Designing a minibinder against YceD

How can a small helical protein hold on to a surface where oily side chains lie among charged ones and exposed backbone? Covering nonpolar groups is favorable, but a polar group that loses its water needs a new partner. That is the problem posed by this site on YceD, the large ribosomal RNA subunit accumulation protein of Gammaproteobacteria. Every structure and outcome here is computed, and no binding has been measured.

The target sequence is: MSLGWSRRAPVDTLVSTETALEFAIPLAELPRVAFELIAKDGDAMGHVRFSRQQGQAIADLQVKAQPEVVCQRCMQTMRWPVDVTTRIALVVDFDAADRVPEGLEVFLVEGDSVSVRDLVDEEVMLALPAVARHEEGSECAGRELRLPGQEAESPEEAAAAQVQKPFAQLGELLKRK

The starting binder, 63 residues in three helices, is: QSAREEFEAFLEEYENFLENPKGFLKYYGKGEIEDFEKKEKQMKIFFKRKFKKLLAKLEKEEQ

Modelled complex:
């Protein structure tokens, strides 16, 4: 029976059985990714293979996705290509994380179990940009030409700009306590 | 161009985390933290990975 992308399983089980699967995970099912995206259509697609190499629990992961993000120049959406191939050391505590050899990325596991969804959510989160713009030379639809001194004139433009700065309000909230 | 801007945005987020780790983690996790030490370690690992990716991008763009 194949292990689905949403099922958590003990790391030791995954590596000892050399579990492998191909996946297509809706972006809406990636908790942290879905929280960051306005439009959640599309899938994160790829494959993973678990193994143990020289005592280290390993996940060899490939992920491709095209989440929608907001262009910070024209404030319209754009697809952001994600194409990640990585080898991840699965560790259960912080001390083990510090001993991971150079060349491996680290994933600190909750308890002793992980799902493919957990790994993919982390990788896509890492690939999302803080600032996105359409390619140089595009018109960016010419949505709004800002002359010197002009400001954003609509709540939608102001709200979209704030989506790219999720922590901007933190100082305000902490001061009120 | 974009690599530099991403790196500068990363530094701003990292500085916010360092100034008040508990406040940062509560905002990101929507208020509740059961194991602050573990969440802080996980966030440090995330920032370290992000830093490495952005630095590699910046080095390629400047060459």

Mutations are always in the binder. Each variant is built on the running best and compared with it, beginning with the starting design.

What happens with Glu13Leu/Phe24Met/Phe46Met? The result is a predicted loss. Glu13 in helix 1 and Phe24 in helix 2 originally lie against target Phe167, with Phe24 also reaching Leu170, while Phe46 in helix 3 rests on target Met125 and Leu126. The variant has no reliable modelled position. Replacing two rigid rings with flexible chains may cost packing, but no single mutation can be blamed.

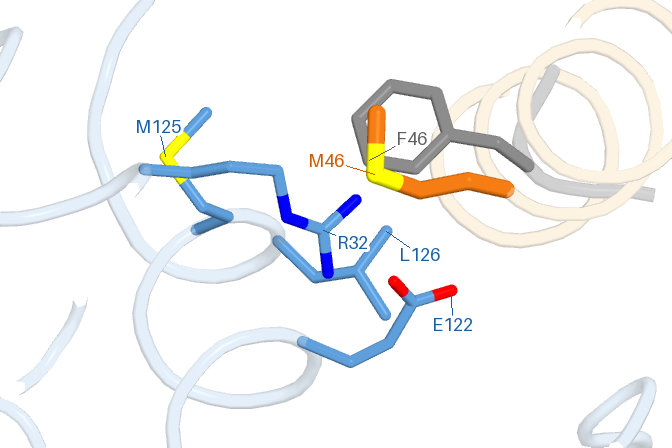
Phe46Met near target Arg32, Glu122, Met125 and Leu126, with the old side chain gray, the new one orange and target residues blue. Dashes in these pictures mark polar contacts in a single prediction; a bond that most other predictions lack is treated as absent in the text.

How does Lys50Leu fare? It gives a predicted loss. Lys50, in helix 3, touches target Leu126 and hydrogen-bonds to the backbone of Leu126 and Leu128. Leucine keeps the nonpolar contact but cannot donate those bonds, and the binder shifts. The lysine's amino group probably helps fix helix 3 in place.

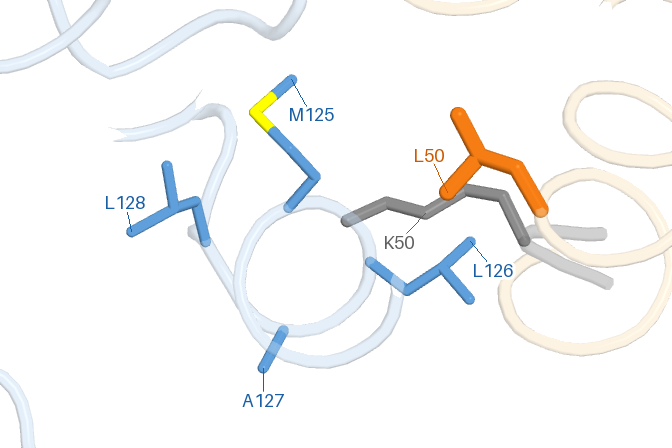
Lys50Leu beside target Met125, Leu126, Ala127 and Leu128.

What about Asn16Leu/Asn20Ile/Gln42Trp? This too is a predicted loss. Asn16 in helix 1 grazes target Phe167, loop residue Asn20 meets target Leu174, and Gln42 in helix 3 lies on target Leu108 while hydrogen-bonding to Glu110. With all three amides replaced by hydrophobic groups, the binder has no dependable placement, so the cause stays unclear.

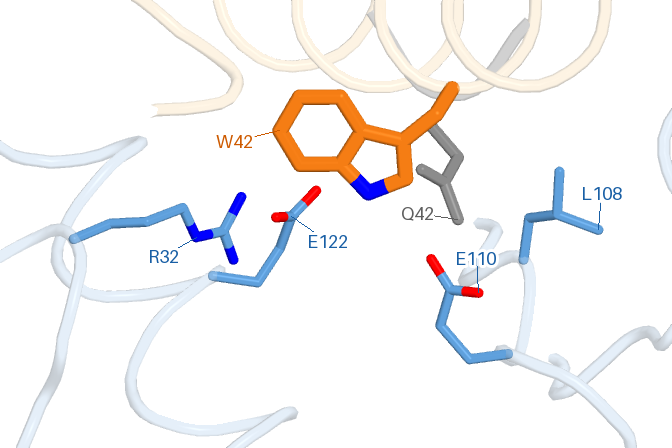
Gln42Trp, with the variant laid onto the earlier design's pose, near target Arg32, Leu108, Glu110 and Glu122.

What follows from Glu6Met/Lys38Phe/Lys52Leu? Predicted binding is about unchanged. In helix 3, Phe38 trades a hydrogen bond to the backbone of target Val109 for packing against Leu108, Val109 and Glu110. However, Leu52 gives up a salt bridge to target Glu105, and Met6 in helix 1 leaves target Pro129 and only brushes Val131. The binder shifts, and helpful and harmful effects may cancel.

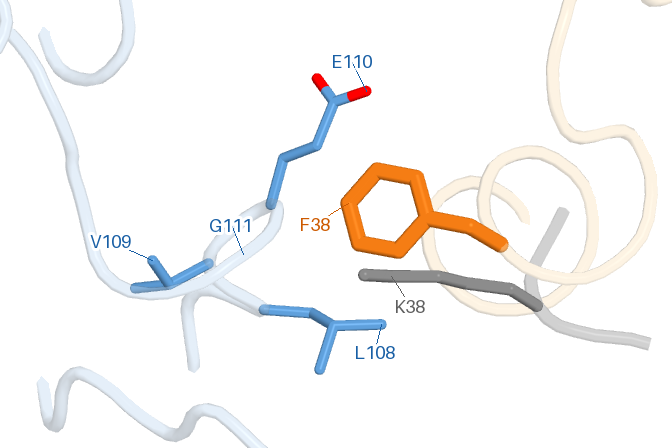
Lys38Phe beside target Leu108, Val109, Glu110 and Gly111.

What does Glu6Gln do? It makes no real difference to the prediction. Gln6 keeps the contact with target Pro129, adds Val131, and hydrogen-bonds to the backbone of Ala130 and Val131. Those bonds may merely replace ones made with water. The starting design remains the running best.

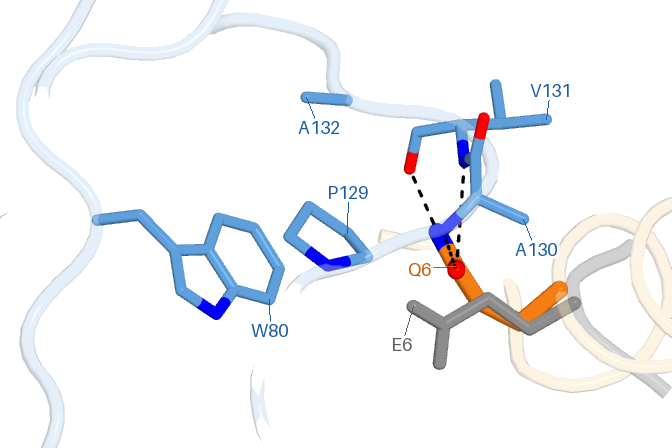
Glu6Gln near target Pro129, Ala130, Val131 and Ala132.

How does Glu13Ala/Phe24Tyr/Arg49Tyr compare? The outcome is a predicted loss. Arg49, in helix 3, forms salt bridges with target Glu105 and Glu123. Tyr49 loses both, though it lies against target Glu105 and Val106 and bonds to the Leu104 backbone. Ala13 still meets target Phe167, which Tyr24 only skims. Lost charge pairing is a plausible cause, but it is not isolated.

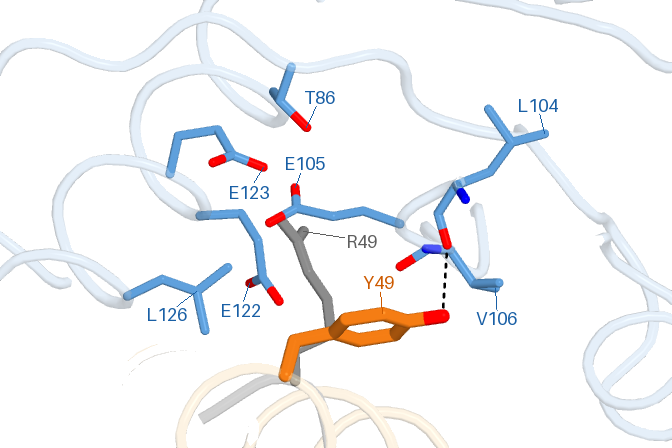
Arg49Tyr among target Leu104, Glu105, Val106, Glu123 and Leu126.

What is the effect of Phe46Ile? It brings a large predicted loss. The contact with target Met125 and Leu126 gives way to a complex that cannot be modelled with confidence. Isoleucine is hydrophobic too, but shorter and branched near the backbone, which suggests that this spot needs the reach and flat shape of the ring.

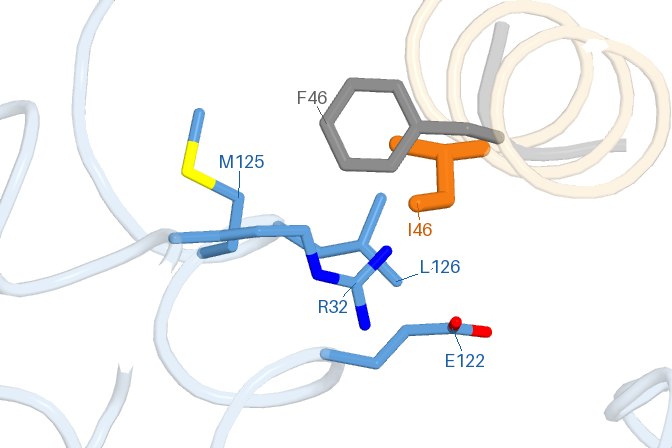
Phe46Ile near target Arg32, Glu122, Met125 and Leu126.

Where does Gln1Asp/Asn20Met/Arg49Asn lead? It leads to a predicted loss. Binder position 1 has no lasting contact either way, and Met20 meets target Phe167 in place of Leu174. Asn49 still touches target Glu105 and Leu126 and bonds to the Val106 backbone, but both salt bridges disappear and the binder shifts. This again hints that position 49 needs its charge, although other mutations accompany the change.

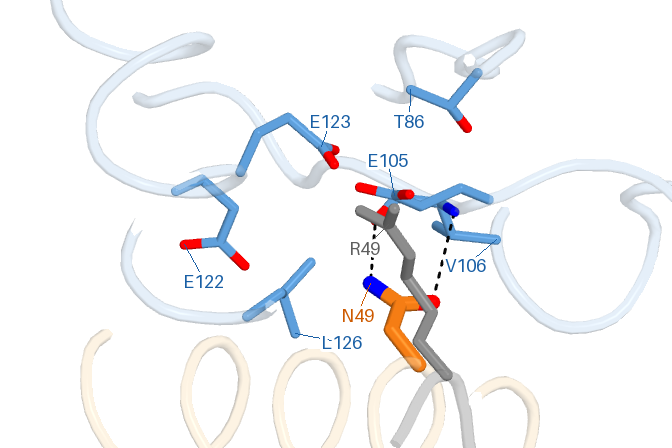
Arg49Asn among target Glu105, Val106, Glu123 and Leu126.

What does Lys38Phe do alone? It yields a predicted gain and becomes the running best. The ring covers target Leu108, Val109 and Glu110, and binder Lys44 and Ile45 now settle against target Phe94. This broader packing apparently outweighs losing the backbone hydrogen bond and the salt bridge from binder Lys39 to target Glu110. In the earlier triple variant, the companion mutations seem to have masked the benefit.

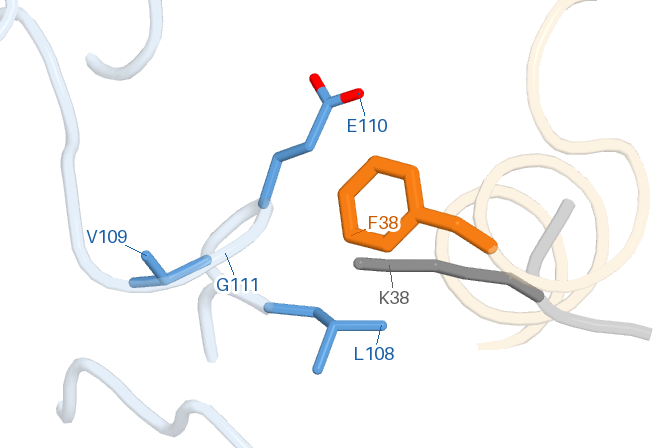
Lys38Phe against target Leu108, Val109, Glu110 and Gly111.

How does Glu6Gln behave with Phe38 present? The prediction stays level. Glu6 here only grazes the target loop from Pro129 to Val131, whereas Gln6 lies against it and again bonds to the backbone of Ala130 and Val131. The closer contact brings no evident benefit, and the mutation is not kept.

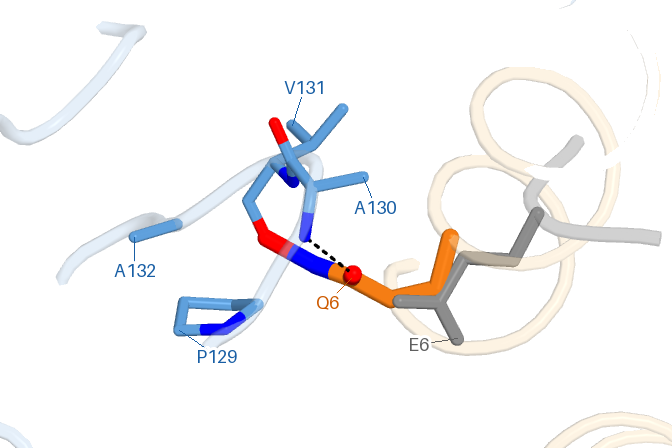
Glu6Gln beside target Pro129, Ala130, Val131 and Ala132.

What comes of Phe46Asn? A predicted loss follows. Asn46 hydrogen-bonds to target Glu122 but abandons Met125 and Leu126, and binder Lys50 loses its hold on target Leu126 and Leu128. Like isoleucine, asparagine probably cannot fill the space of the ring, which may also support neighboring contacts.

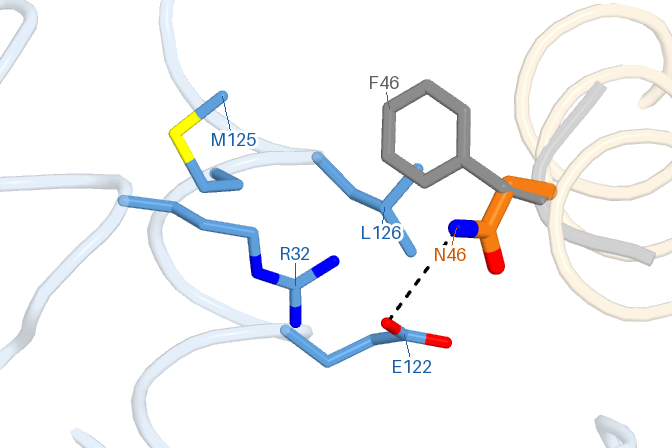
Phe46Asn near target Arg32, Glu122, Met125 and Leu126.

What does Lys53Arg change? The predicted outcome is essentially the same. Lys53, in helix 3, lightly touches target Leu126 and Ala127, while Arg53 lies on Leu126 and forms salt bridges with target Glu105 and Glu123. Meanwhile binder Lys52 loses its bridge to target Glu105, so the arginine may largely redistribute existing charge pairing. It is not carried forward.

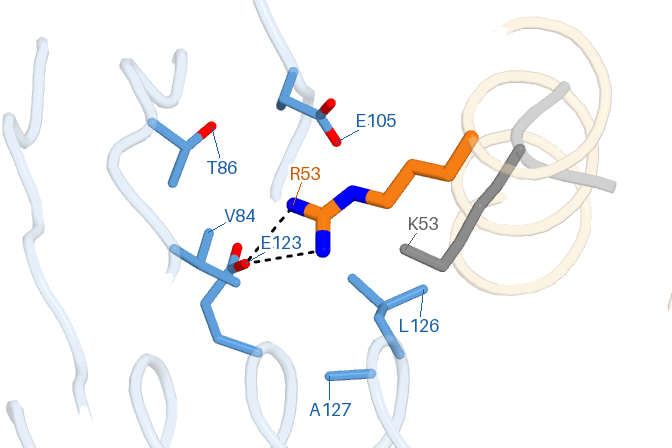
Lys53Arg near target Glu105, Glu123, Leu126 and Ala127.

How does Glu5Ile/Phe10Thr/Met43Trp turn out? It is a predicted gain, and all three mutations enter the running best. In helix 1, Ile5 exchanges a salt bridge with target Arg133 for packing on Val131, and Thr10 just reaches target Ala130. In helix 3, Trp43 lies against target Arg32. Neither Phe10 nor Met43 had a stable target contact. The binder shifts, and its Tyr28 gains a hydrogen bond to target Glu36. Added packing may explain the gain, but credit cannot be divided.

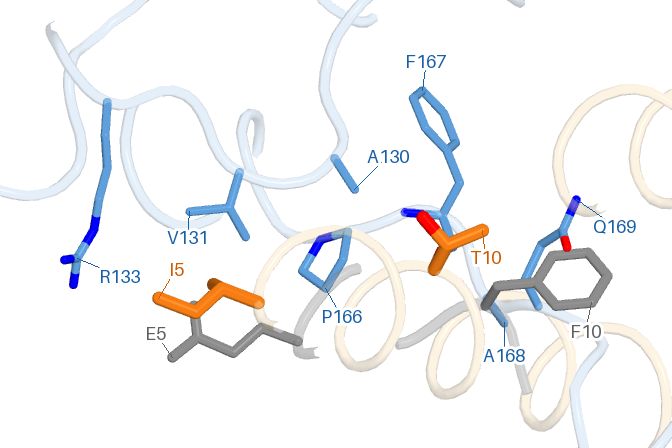
Glu5Ile and Phe10Thr near target Ala130, Val131, Arg133 and Phe167.

What is the result of Tyr28Lys? This variant is a predicted gain and takes over as the running best. Tyr28, in helix 2, touches target Arg32, Phe35, Glu36 and Met125. Lys28 keeps only the packing on Phe35 and replaces the hydrogen bond to Glu36 with a salt bridge, as the binder shifts again. Lysine's nonpolar stem and charged tip plausibly suit an aromatic residue beside an acid, even with less contact overall.

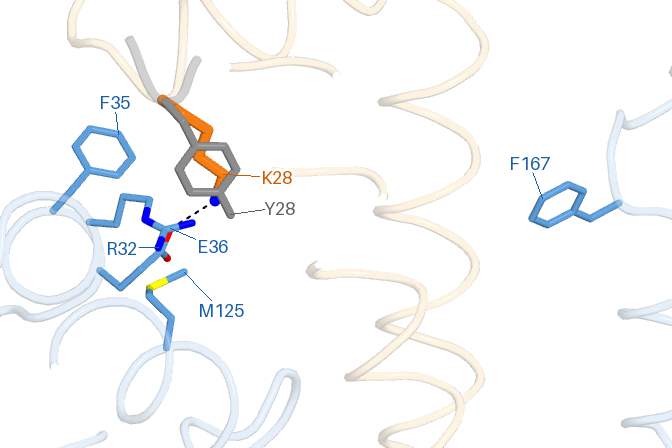
Tyr28Lys near target Arg32, Phe35, Glu36 and Met125.

What happens with Arg4Gln/Lys28Pro/Lys52Arg? The combination produces a predicted loss. Gln4 in helix 1 gains a faint contact with target Val163, and Arg52 preserves the bridge to target Glu105. Pro28 still touches target Phe35 but cannot pair with Glu36. Binder Tyr27 and Lys30 also leave target Phe35, and binder Lys48 loses a bridge to target Asp98. Proline may disturb helix 2, making it the likeliest culprit, though it is not tested alone.

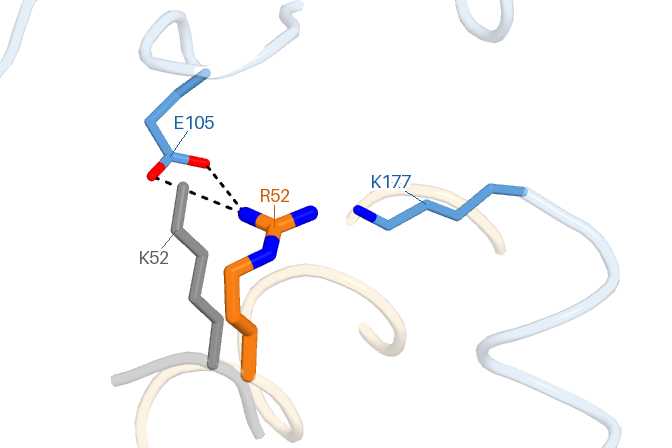
Lys52Arg near target Glu105 and Lys177.

How does Glu6Gln/Glu13Ile/Lys57Asp do? There is no appreciable predicted change, so the running best stands. Gln6 once more bonds to the backbone of target Ala130 and Val131, Ile13 brushes target Ala130, and position 57 in helix 3 has no lasting contact before or after. Binder Lys53 loses a hydrogen bond to the backbone of target Leu126, possibly offsetting the additions.

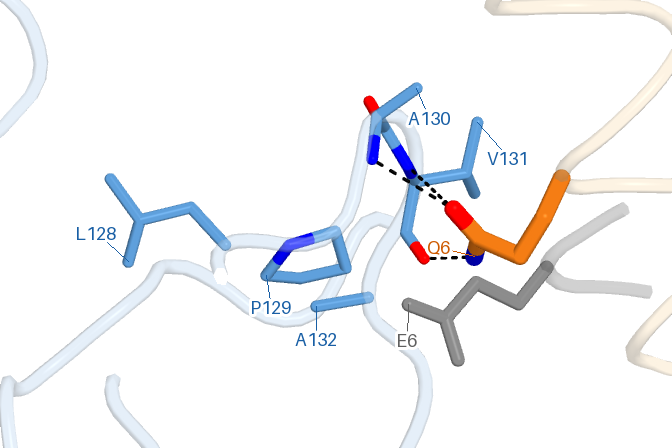
Glu6Gln beside target Leu128, Pro129, Ala130, Val131 and Ala132.

The best design overall carries Glu5Ile/Phe10Thr/Tyr28Lys/Lys38Phe/Met43Trp. It shows a large predicted gain over the start, and its interface is modelled with confidence.

Its sequence is: QSARIEFEATLEEYENFLENPKGFLKYKGKGEIEDFEFKEKQWKIFFKRKFKKLLAKLEKEEQ

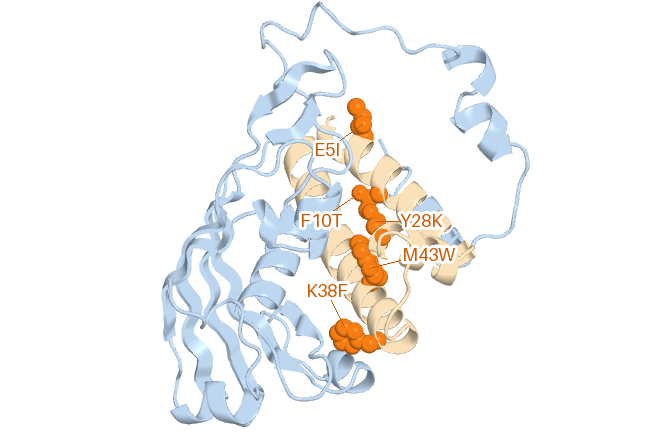
The whole final complex, with the target pale blue, the binder pale orange and side chains that differ from the start as orange spheres.

For this target, the predictions favor an interface carried mainly by helix 3. Its nonpolar contacts come from phenylalanine at 46 on target Met125 and Leu126, phenylalanine at 38 over target Leu108 to Glu110, and Ile45 against target Phe94, Val106 and Leu108. Long, positive side chains complete it: Arg49 pairs with target Glu105 and Glu123, Lys50 bonds to the backbone of target Leu126 and Leu128, and Lys48 and Lys52 meet target Asp98 and Glu105. In helix 2, lysine is favored over tyrosine at 28, beside target Phe35 and Glu36. In helix 1, Ile5 covers target Val131, though its support comes only jointly with Thr10 and Trp43.

The predictions argue against smaller side chains at 46 and leucine at 50, and less firmly against neutral residues at 49 and proline at 28. Extra hydrogen bonds at 6 and extra salt bridges at 53 bring no predicted advantage, so a new contact is best judged together with whatever it displaces.